User: The target is a repressor protein, or possibly one domain of it. Its sequence is: MKLNTEKIRELRLSKGFTQIEVAETIGYTNRNSYSQVETGKREPNLHRLSLLANLYEVTIDELMK

The binder is an antibody Fv that starts as: VH: EVQLVQSGAEVKKPGESLKISCKGSGYTSRFYWIGWVRQMPGKGLEWMGIIYPADGSIRYSPSFQGQVTISADKSITTAYLQWSSLKASDTAMYYCARLRYVSGELFIYWGQGTLVTVSS VL: DIVMTQTPLSSPVTLGQPASISCRSSQSLLDDDGESYLSWLQQRPGQPPRLLIYKASNRASGVPDRFSGSGAGTDFTLKISRVEAEDVGVYYCMQGVETILTFGGGTKVEIK

This is the structural model for those sequences.
Amino acid sequence: MKLNTEKIRELRLSKGFTQIEVAETIGYTNRNSYSQVETGKREPNLHRLSLLANLYEVTIDELMK
Amino acid sequence: EVQLVQSGAEVKKPGESLKISCKGSGYTSRFYWIGWVRQMPGKGLEWMGIIYPADGSIRYSPSFQGQVTISADKSITTAYLQWSSLKASDTAMYYCARLRYVSGELFIYWGQGTLVTVSS
Amino acid sequence: DIVMTQTPLSSPVTLGQPASISCRSSQSLLDDDGESYLSWLQQRPGQPPRLLIYKASNRASGVPDRFSGSGAGTDFTLKISRVEAEDVGVYYCMQGVETILTFGGGTKVEIK
Repeated sequence: MKLNTEKIRELRLSKGFTQIEVAETIGYTNRNSYSQVETGKREPNLHRLSLLANLYEVTIDELMK
Repeated sequence: EVQLVQSGAEVKKPGESLKISCKGSGYTSRFYWIGWVRQMPGKGLEWMGIIYPADGSIRYSPSFQGQVTISADKSITTAYLQWSSLKASDTAMYYCARLRYVSGELFIYWGQGTLVTVSS
Repeated sequence: DIVMTQTPLSSPVTLGQPASISCRSSQSLLDDDGESYLSWLQQRPGQPPRLLIYKASNRASGVPDRFSGSGAGTDFTLKISRVEAEDVGVYYCMQGVETILTFGGGTKVEIK
């Protein structure tokens, strides 16, 4: 139902991306928006979620718990 | 031109299974979701859940989790809504909807609806 | 889940007169880009819904300019400047900010 923020952080680190790089790739204009995703303070919309899944090369289900 | 064509109306008895379909055409992008929406007689619209056909991922609305099964066959651009055992309370109009973002804008395209009547 | 509350429940209107429909969300619909992800849908009698307004104020293709959307954050309004017979139906707001989408309860517009 909700984002698996621990998994999402692990995926970013395993791919070697910075939080800023991910934010830009999934279309956030504020540099801190993705860090809020990893802490659970922000939920991406469906579009950004699909871009995140594509970037991390996983399914959307793998980003959720 | 985006088109969503749903399977025809159904008249069923309680306890029977049912699988209804939503076939899409005219898509130029893989980045879309298909949702199912219930409208009970005389009532408003309720999201049941969405599926991301590109990877098969599904998000159910809480009240529908475990009550229905949503699935898709990407090879024929078709999404499905399925009940294992129908109840009279499942009598409703069921719409499929395609959700797609274009340049950050959310667009919704609707199927024509499938009327499901469940009565003894 | 984000709760969407519409008022009024019913809006009987004299032909040619304006109609105004309100939608309030339990949480802000603003995204990082400064846009509010609120849609308005129209459902004419016996028809599927159709997208009328997206991102609070943008008319979908083929929607007459007598329809306008406004608002941001948690408070939104749909206006019909001069109601025509074809505008009879139920209007829904819908949020697209979270992965679980939700509708408002609907507002019936009818000619009196």

Where does it sit on the target?

Advisor: It covers helical residues around L46, H47, S50, I60 and D61, and loops around T29 and E43. Numbering is sequential along each chain, not by an antibody scheme. All structures and binding changes here come from computation, not measurement.

User: Heavy-chain Y101, in CDR-H3, rests against target L46 and H47. True or false: Y101R strengthens binding.

Advisor: False; predicted binding gets much weaker, and no reliable pose emerges. Arginine probably makes a poor substitute for an aromatic ring against leucine. The starting design remains the baseline, the best so far.

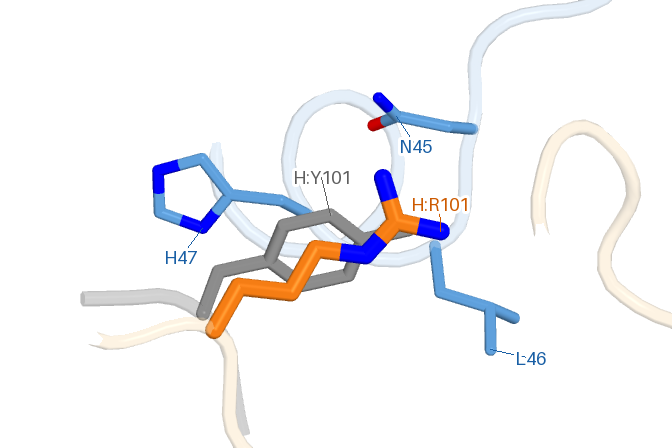
Heavy-chain Y101R is overlaid on the baseline pose, with the old side chain gray, the new one orange, and target N45, L46 and H47 blue. Only one of the repeated predictions is pictured each time, with dashes for its possible hydrogen bonds; some don't hold up in repeat predictions, and the text doesn't count them.

User: Heavy-chain D55, in CDR-H2, touches target T59 and hydrogen-bonds to the I60 backbone. Does D55T leave affinity intact?

Advisor: No, predicted affinity drops sharply, and the binder cannot be placed with confidence. The branched threonine may be unable to reproduce aspartate's hydrogen bond.

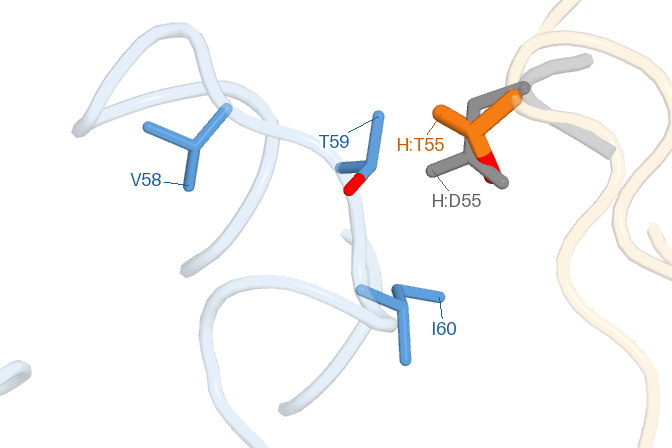
Heavy-chain D55T is shown with target V58, T59 and I60.

User: Back at the tyrosine lying on target L46 and H47, would heavy-chain Y101W make the binder better?

Advisor: Probably, yes; predicted binding improves. Tryptophan meets the same residues, and its broader ring system likely covers them more fully. Y101W joins the baseline.

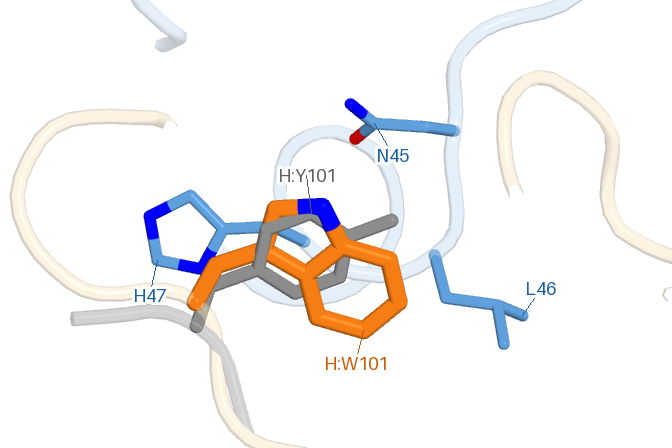
Heavy-chain Y101W is shown with target N45, L46 and H47.

User: Heavy-chain R59 forms a salt bridge with target D61 and touches M64. Light-chain D32, in CDR-L1, contacts target Y28, hydrogen-bonds with T29, N30 and S33, and pairs with R48. Would heavy-chain R59S plus light-chain D32S lose grip?

Advisor: Yes, the modelled grip loosens greatly, leaving no dependable pose. Serines cannot supply those salt bridges, which may explain it, but neither replacement can be blamed alone.

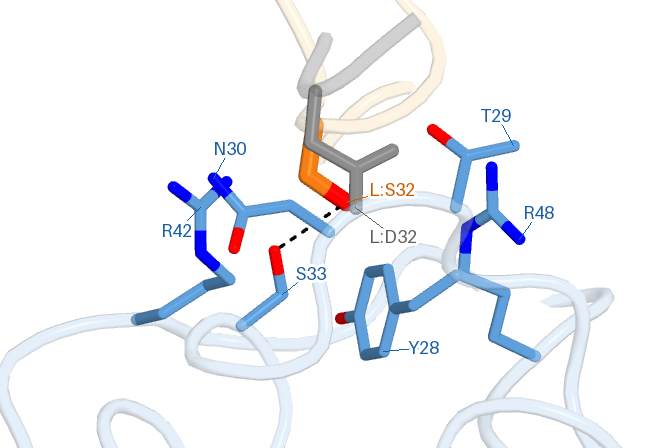
Light-chain D32S is shown with target Y28, T29, N30, S33, R42 and R48.

User: Heavy-chain Y52, in CDR-H2, lies against target S50 and I60, while heavy-chain R59 meets target D61 and M64. Do Y52I and R59K together strengthen the hold?

Advisor: No, computed binding gets far weaker, and the pose is uncertain. Lysine keeps the charge, so the cause might be its shorter reach, the loss of tyrosine's ring, or both.

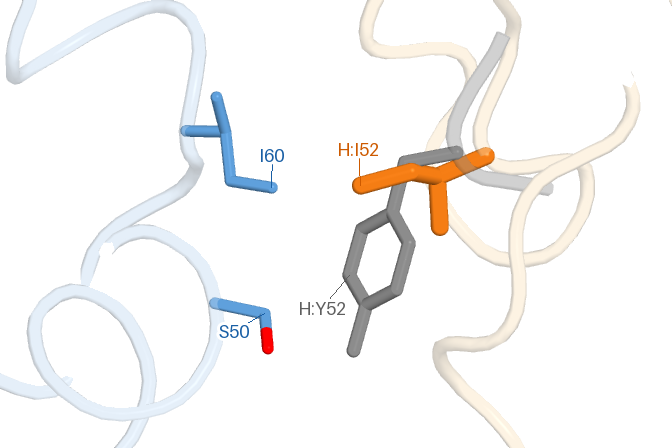
Heavy-chain Y52I is overlaid on the baseline pose beside target S50 and I60.

User: Heavy-chain W101 covers target L46 and H47. True or false: W101D strengthens binding.

Advisor: False; predicted binding falls steeply. The aspartate's backbone hydrogen-bonds to target H47, but the packing disappears, as does a hydrogen bond from light-chain T99 to target E43. A polar contact apparently cannot replace a large nonpolar surface here.

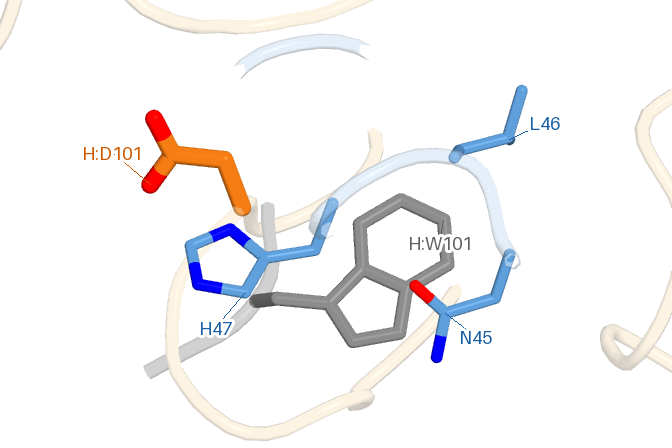
Heavy-chain W101D is shown with target N45, L46 and H47.

User: Heavy-chain Y52 contacts target S50 and I60, and light-chain D32 engages the target's T29 loop and R48. Does heavy-chain Y52D with light-chain D32R leave affinity intact?

Advisor: No, expected affinity drops a long way, with no trustworthy pose. One replacement would put a charge beside target I60, and the other a positive group near target R48. Either could be responsible.

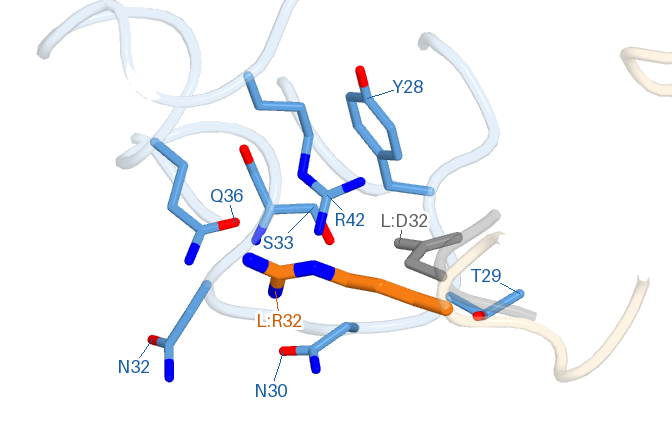
Light-chain D32R is overlaid on the baseline pose with target Y28, T29, N30, N32, S33, Q36 and R42.

User: Heavy-chain S57, in CDR-H2, nestles against target I60 and D61, hydrogen-bonding to their backbone and the D61 side chain. Would S57Y make the binder better?

Advisor: Probably not; it looks much worse in the prediction. Tyrosine touches target I60, D61 and M64 but makes none of serine's hydrogen bonds. Heavy-chain R59 also loses target M64, although light-chain L101 gains contact with target L46. The spot seems to need a hydroxyl held close to the backbone.

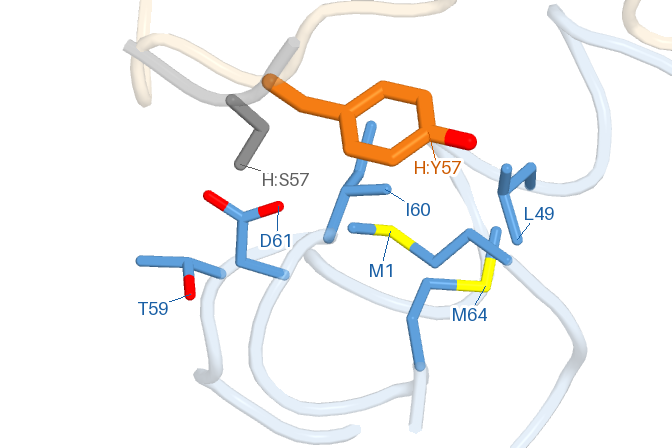
Heavy-chain S57Y is shown with target M1, L49, T59, I60, D61 and M64.

User: Light-chain V97, in CDR-L3, only grazes target E43, P44 and N45. If the V97D variant were made, would it lose grip?

Advisor: Yes, its predicted grip loosens greatly. Aspartate still brushes target E43 and N45, the salt bridge to target R48 shifts from light-chain D32 to D33, and light-chain L101 picks up target L46. Repulsion from E43 is plausible, but such faint contact does not readily explain so large a loss.

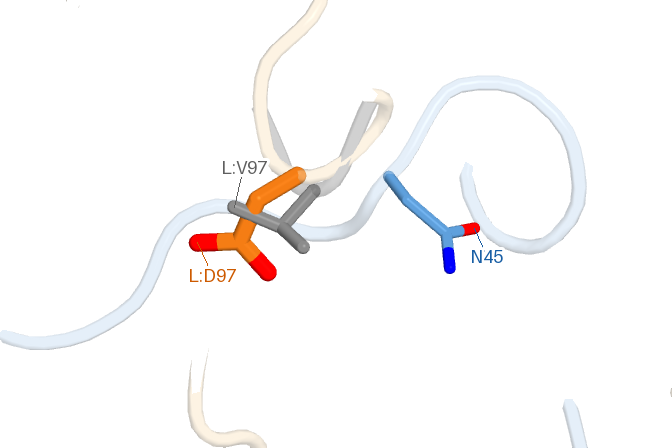
Light-chain V97D is shown with target N45.

User: Light-chain T99, also in CDR-L3, hydrogen-bonds to target E43 and sits against E43 and L46. Does T99R strengthen the hold?

Advisor: No, modelled binding gets far weaker, and no convincing pose results. Although arginine could in principle pair with glutamate, it is probably too long for this space.

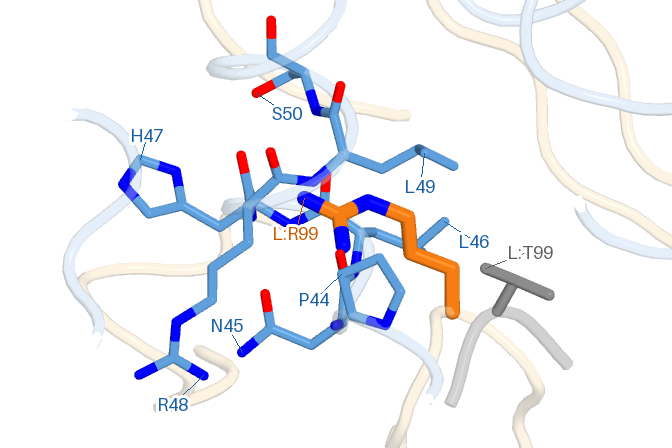
Light-chain T99R is overlaid on the baseline pose with target P44 through S50.

User: Heavy-chain F31, in CDR-H1, leans on target S50 and L51, while heavy-chain R100, in CDR-H3, has no consistent target contact. True or false: F31D with R100S strengthens binding.

Advisor: True, predicted binding improves, and both enter the baseline. Heavy-chain D31 hydrogen-bonds to target S50, while S100 still lacks a stable contact. Light-chain D33 gains a salt bridge to target R48 and light-chain L101 meets target L46, though heavy-chain R59 leaves target M64. The new contacts or the lower positive charge may help, but the replacements' shares cannot be separated.

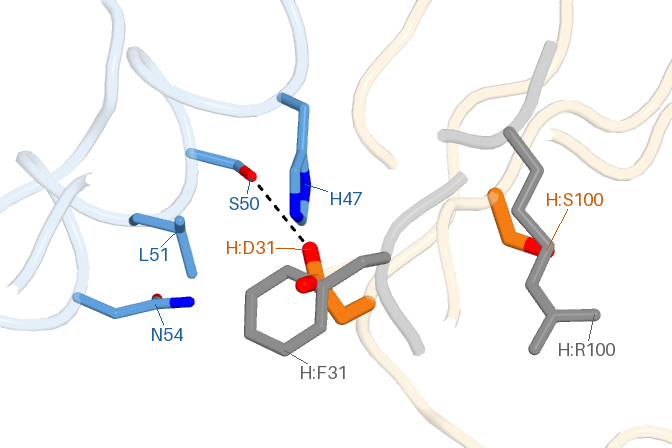
Heavy-chain F31D and R100S are shown with target H47, S50, L51 and N54.

User: Light-chain Y37, in CDR-L1, hydrogen-bonds to target R48. Does Y37W leave affinity intact?

Advisor: No, computed affinity drops. Tryptophan lacks the hydroxyl and merely skims target N45. Light-chain salt bridges to target R42 and R48 go, along with the bond from heavy-chain D31 to target S50. New packing elsewhere, on target N54 and E43, apparently cannot offset these polar losses.

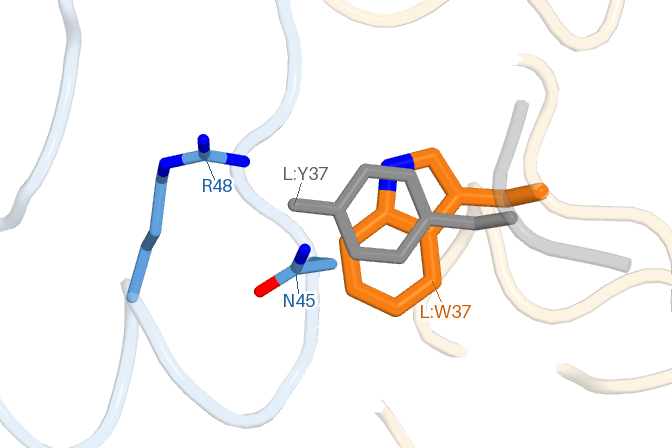
Light-chain Y37W is shown with target N45 and R48.

User: Heavy-chain D55 still touches target T59 and bonds to the I60 backbone. Would D55Q make the binder better?

Advisor: Probably not; the prediction is far worse. Glutamine keeps those contacts and adds a bond to the target V58 backbone. However, heavy-chain S57 loses its packing and backbone bond with target D61, and heavy-chain R59 loses contact with target M1. Since threonine also fares badly, aspartate's particular shape and charge seem to matter.

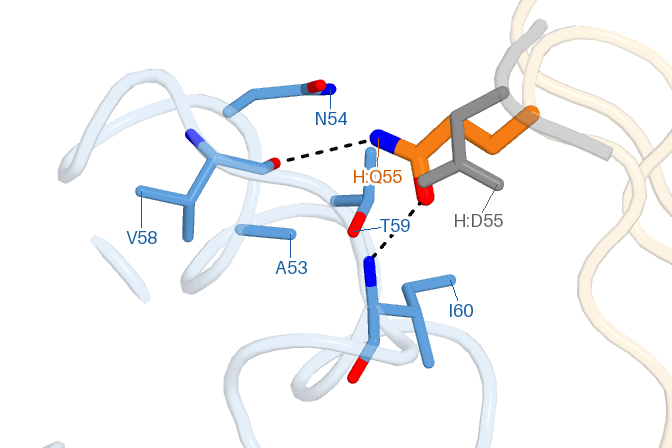
Heavy-chain D55Q is shown with target A53, N54, V58, T59 and I60.

User: Heavy-chain R59 now rests on target M1, and heavy-chain W101 on target L46 and H47. Would a variant with R59V and W101H lose grip?

Advisor: Yes, its grip is expected to loosen. Valine scarcely reaches target M1 and M64, and histidine keeps H47 but not L46. Contacts around target D61 and E43 rearrange, and light-chain T99 also leaves target L46. Uncovering that leucine is a plausible cause, though R59V may contribute.

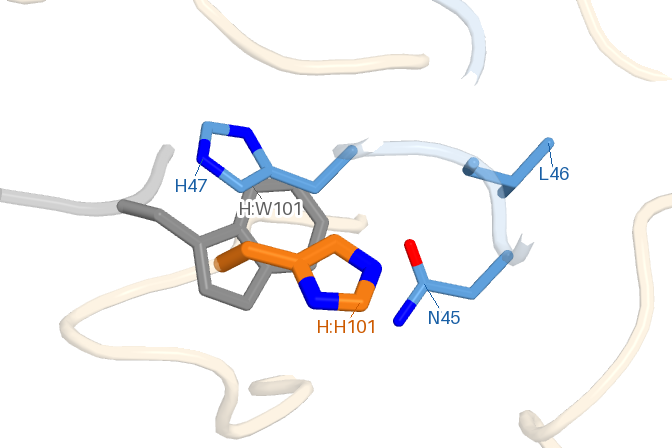
Heavy-chain W101H is shown with target N45, L46 and H47.

User: In this baseline, light-chain T99 contacts just target L46. Does T99S strengthen the hold?

Advisor: No, predicted binding stays roughly where it is, so threonine remains. Serine keeps target L46 and hydrogen-bonds to E43, and the heavy-chain I58 backbone bonds to target D61. Meanwhile, heavy-chain D31 and S57 lose bonds to target S50 and D61, respectively. The gains and losses may cancel.

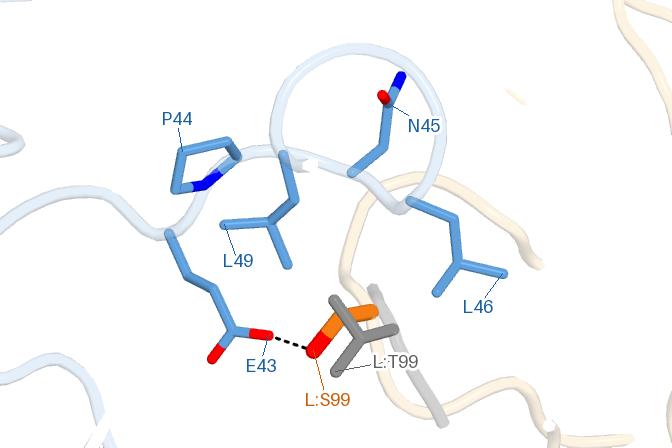
Light-chain T99S is shown with target E43, P44, N45, L46 and L49.

User: Light-chain G96, in CDR-L3, has only glancing contact with target N45. True or false: G96D strengthens binding.

Advisor: True, modelled binding improves, and G96D joins the baseline. Aspartate also only brushes target N45, so the contacts do not explain the gain. It might restrain the loop or complement the target's arginines from a distance.

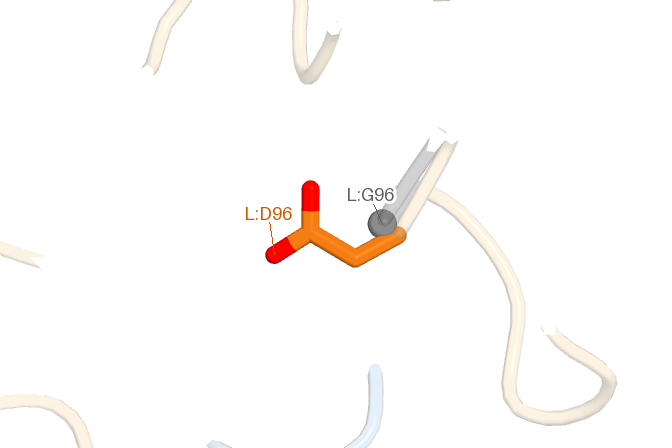
Light-chain G96D is shown with no target residue close enough to draw.

User: Which design comes out best overall?

Advisor: The one carrying heavy-chain F31D, R100S and Y101W with light-chain G96D, which is predicted to bind far better than the start. Its sequence is: VH: EVQLVQSGAEVKKPGESLKISCKGSGYTSRDYWIGWVRQMPGKGLEWMGIIYPADGSIRYSPSFQGQVTISADKSITTAYLQWSSLKASDTAMYYCARLSWVSGELFIYWGQGTLVTVSS VL: DIVMTQTPLSSPVTLGQPASISCRSSQSLLDDDGESYLSWLQQRPGQPPRLLIYKASNRASGVPDRFSGSGAGTDFTLKISRVEAEDVGVYYCMQDVETILTFGGGTKVEIK

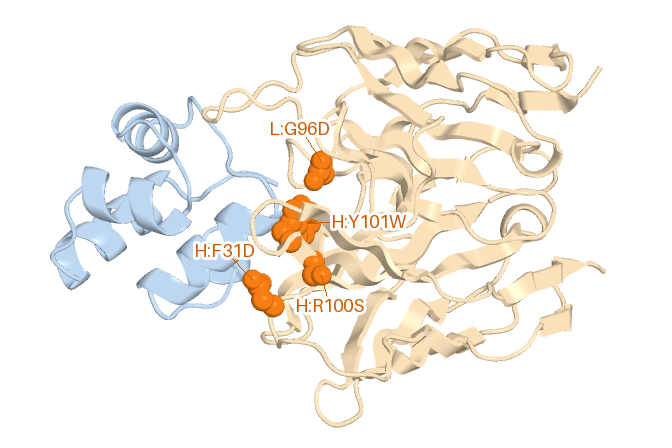
The final complex shows the target in pale blue and the binder in pale orange, with side chains that differ from the start as orange spheres.

User: What does this target want from a binder?

Advisor: The predictions favor a well-covered target L46. Tryptophan does best of the residues tried at heavy-chain 101, joined on that leucine by heavy-chain W33 and I50 and light-chain T99 and L101. Light-chain 99 suits a small hydroxyl residue, either threonine or serine.

Around target I60 and D61, they favor short hydrogen-bonding side chains, heavy-chain D55 and S57. Heavy-chain Y52 supplies a ring across target S50 and I60, though the evidence for it and for heavy-chain R59 comes only from paired replacements.

Near target R42, R48 and the T29 loop, they favor an acidic, polar surface made of light-chain D31, D32, D33 and Y37. Light-chain D96 is favored too, as is heavy-chain D31 together with S100.

Negative charge does not help everywhere, however. The predictions argue against aspartate at light-chain 97, charged residues at heavy-chain 101, bulk at heavy-chain 57 or light-chain 37 and 99, and even modest replacements of heavy-chain D55.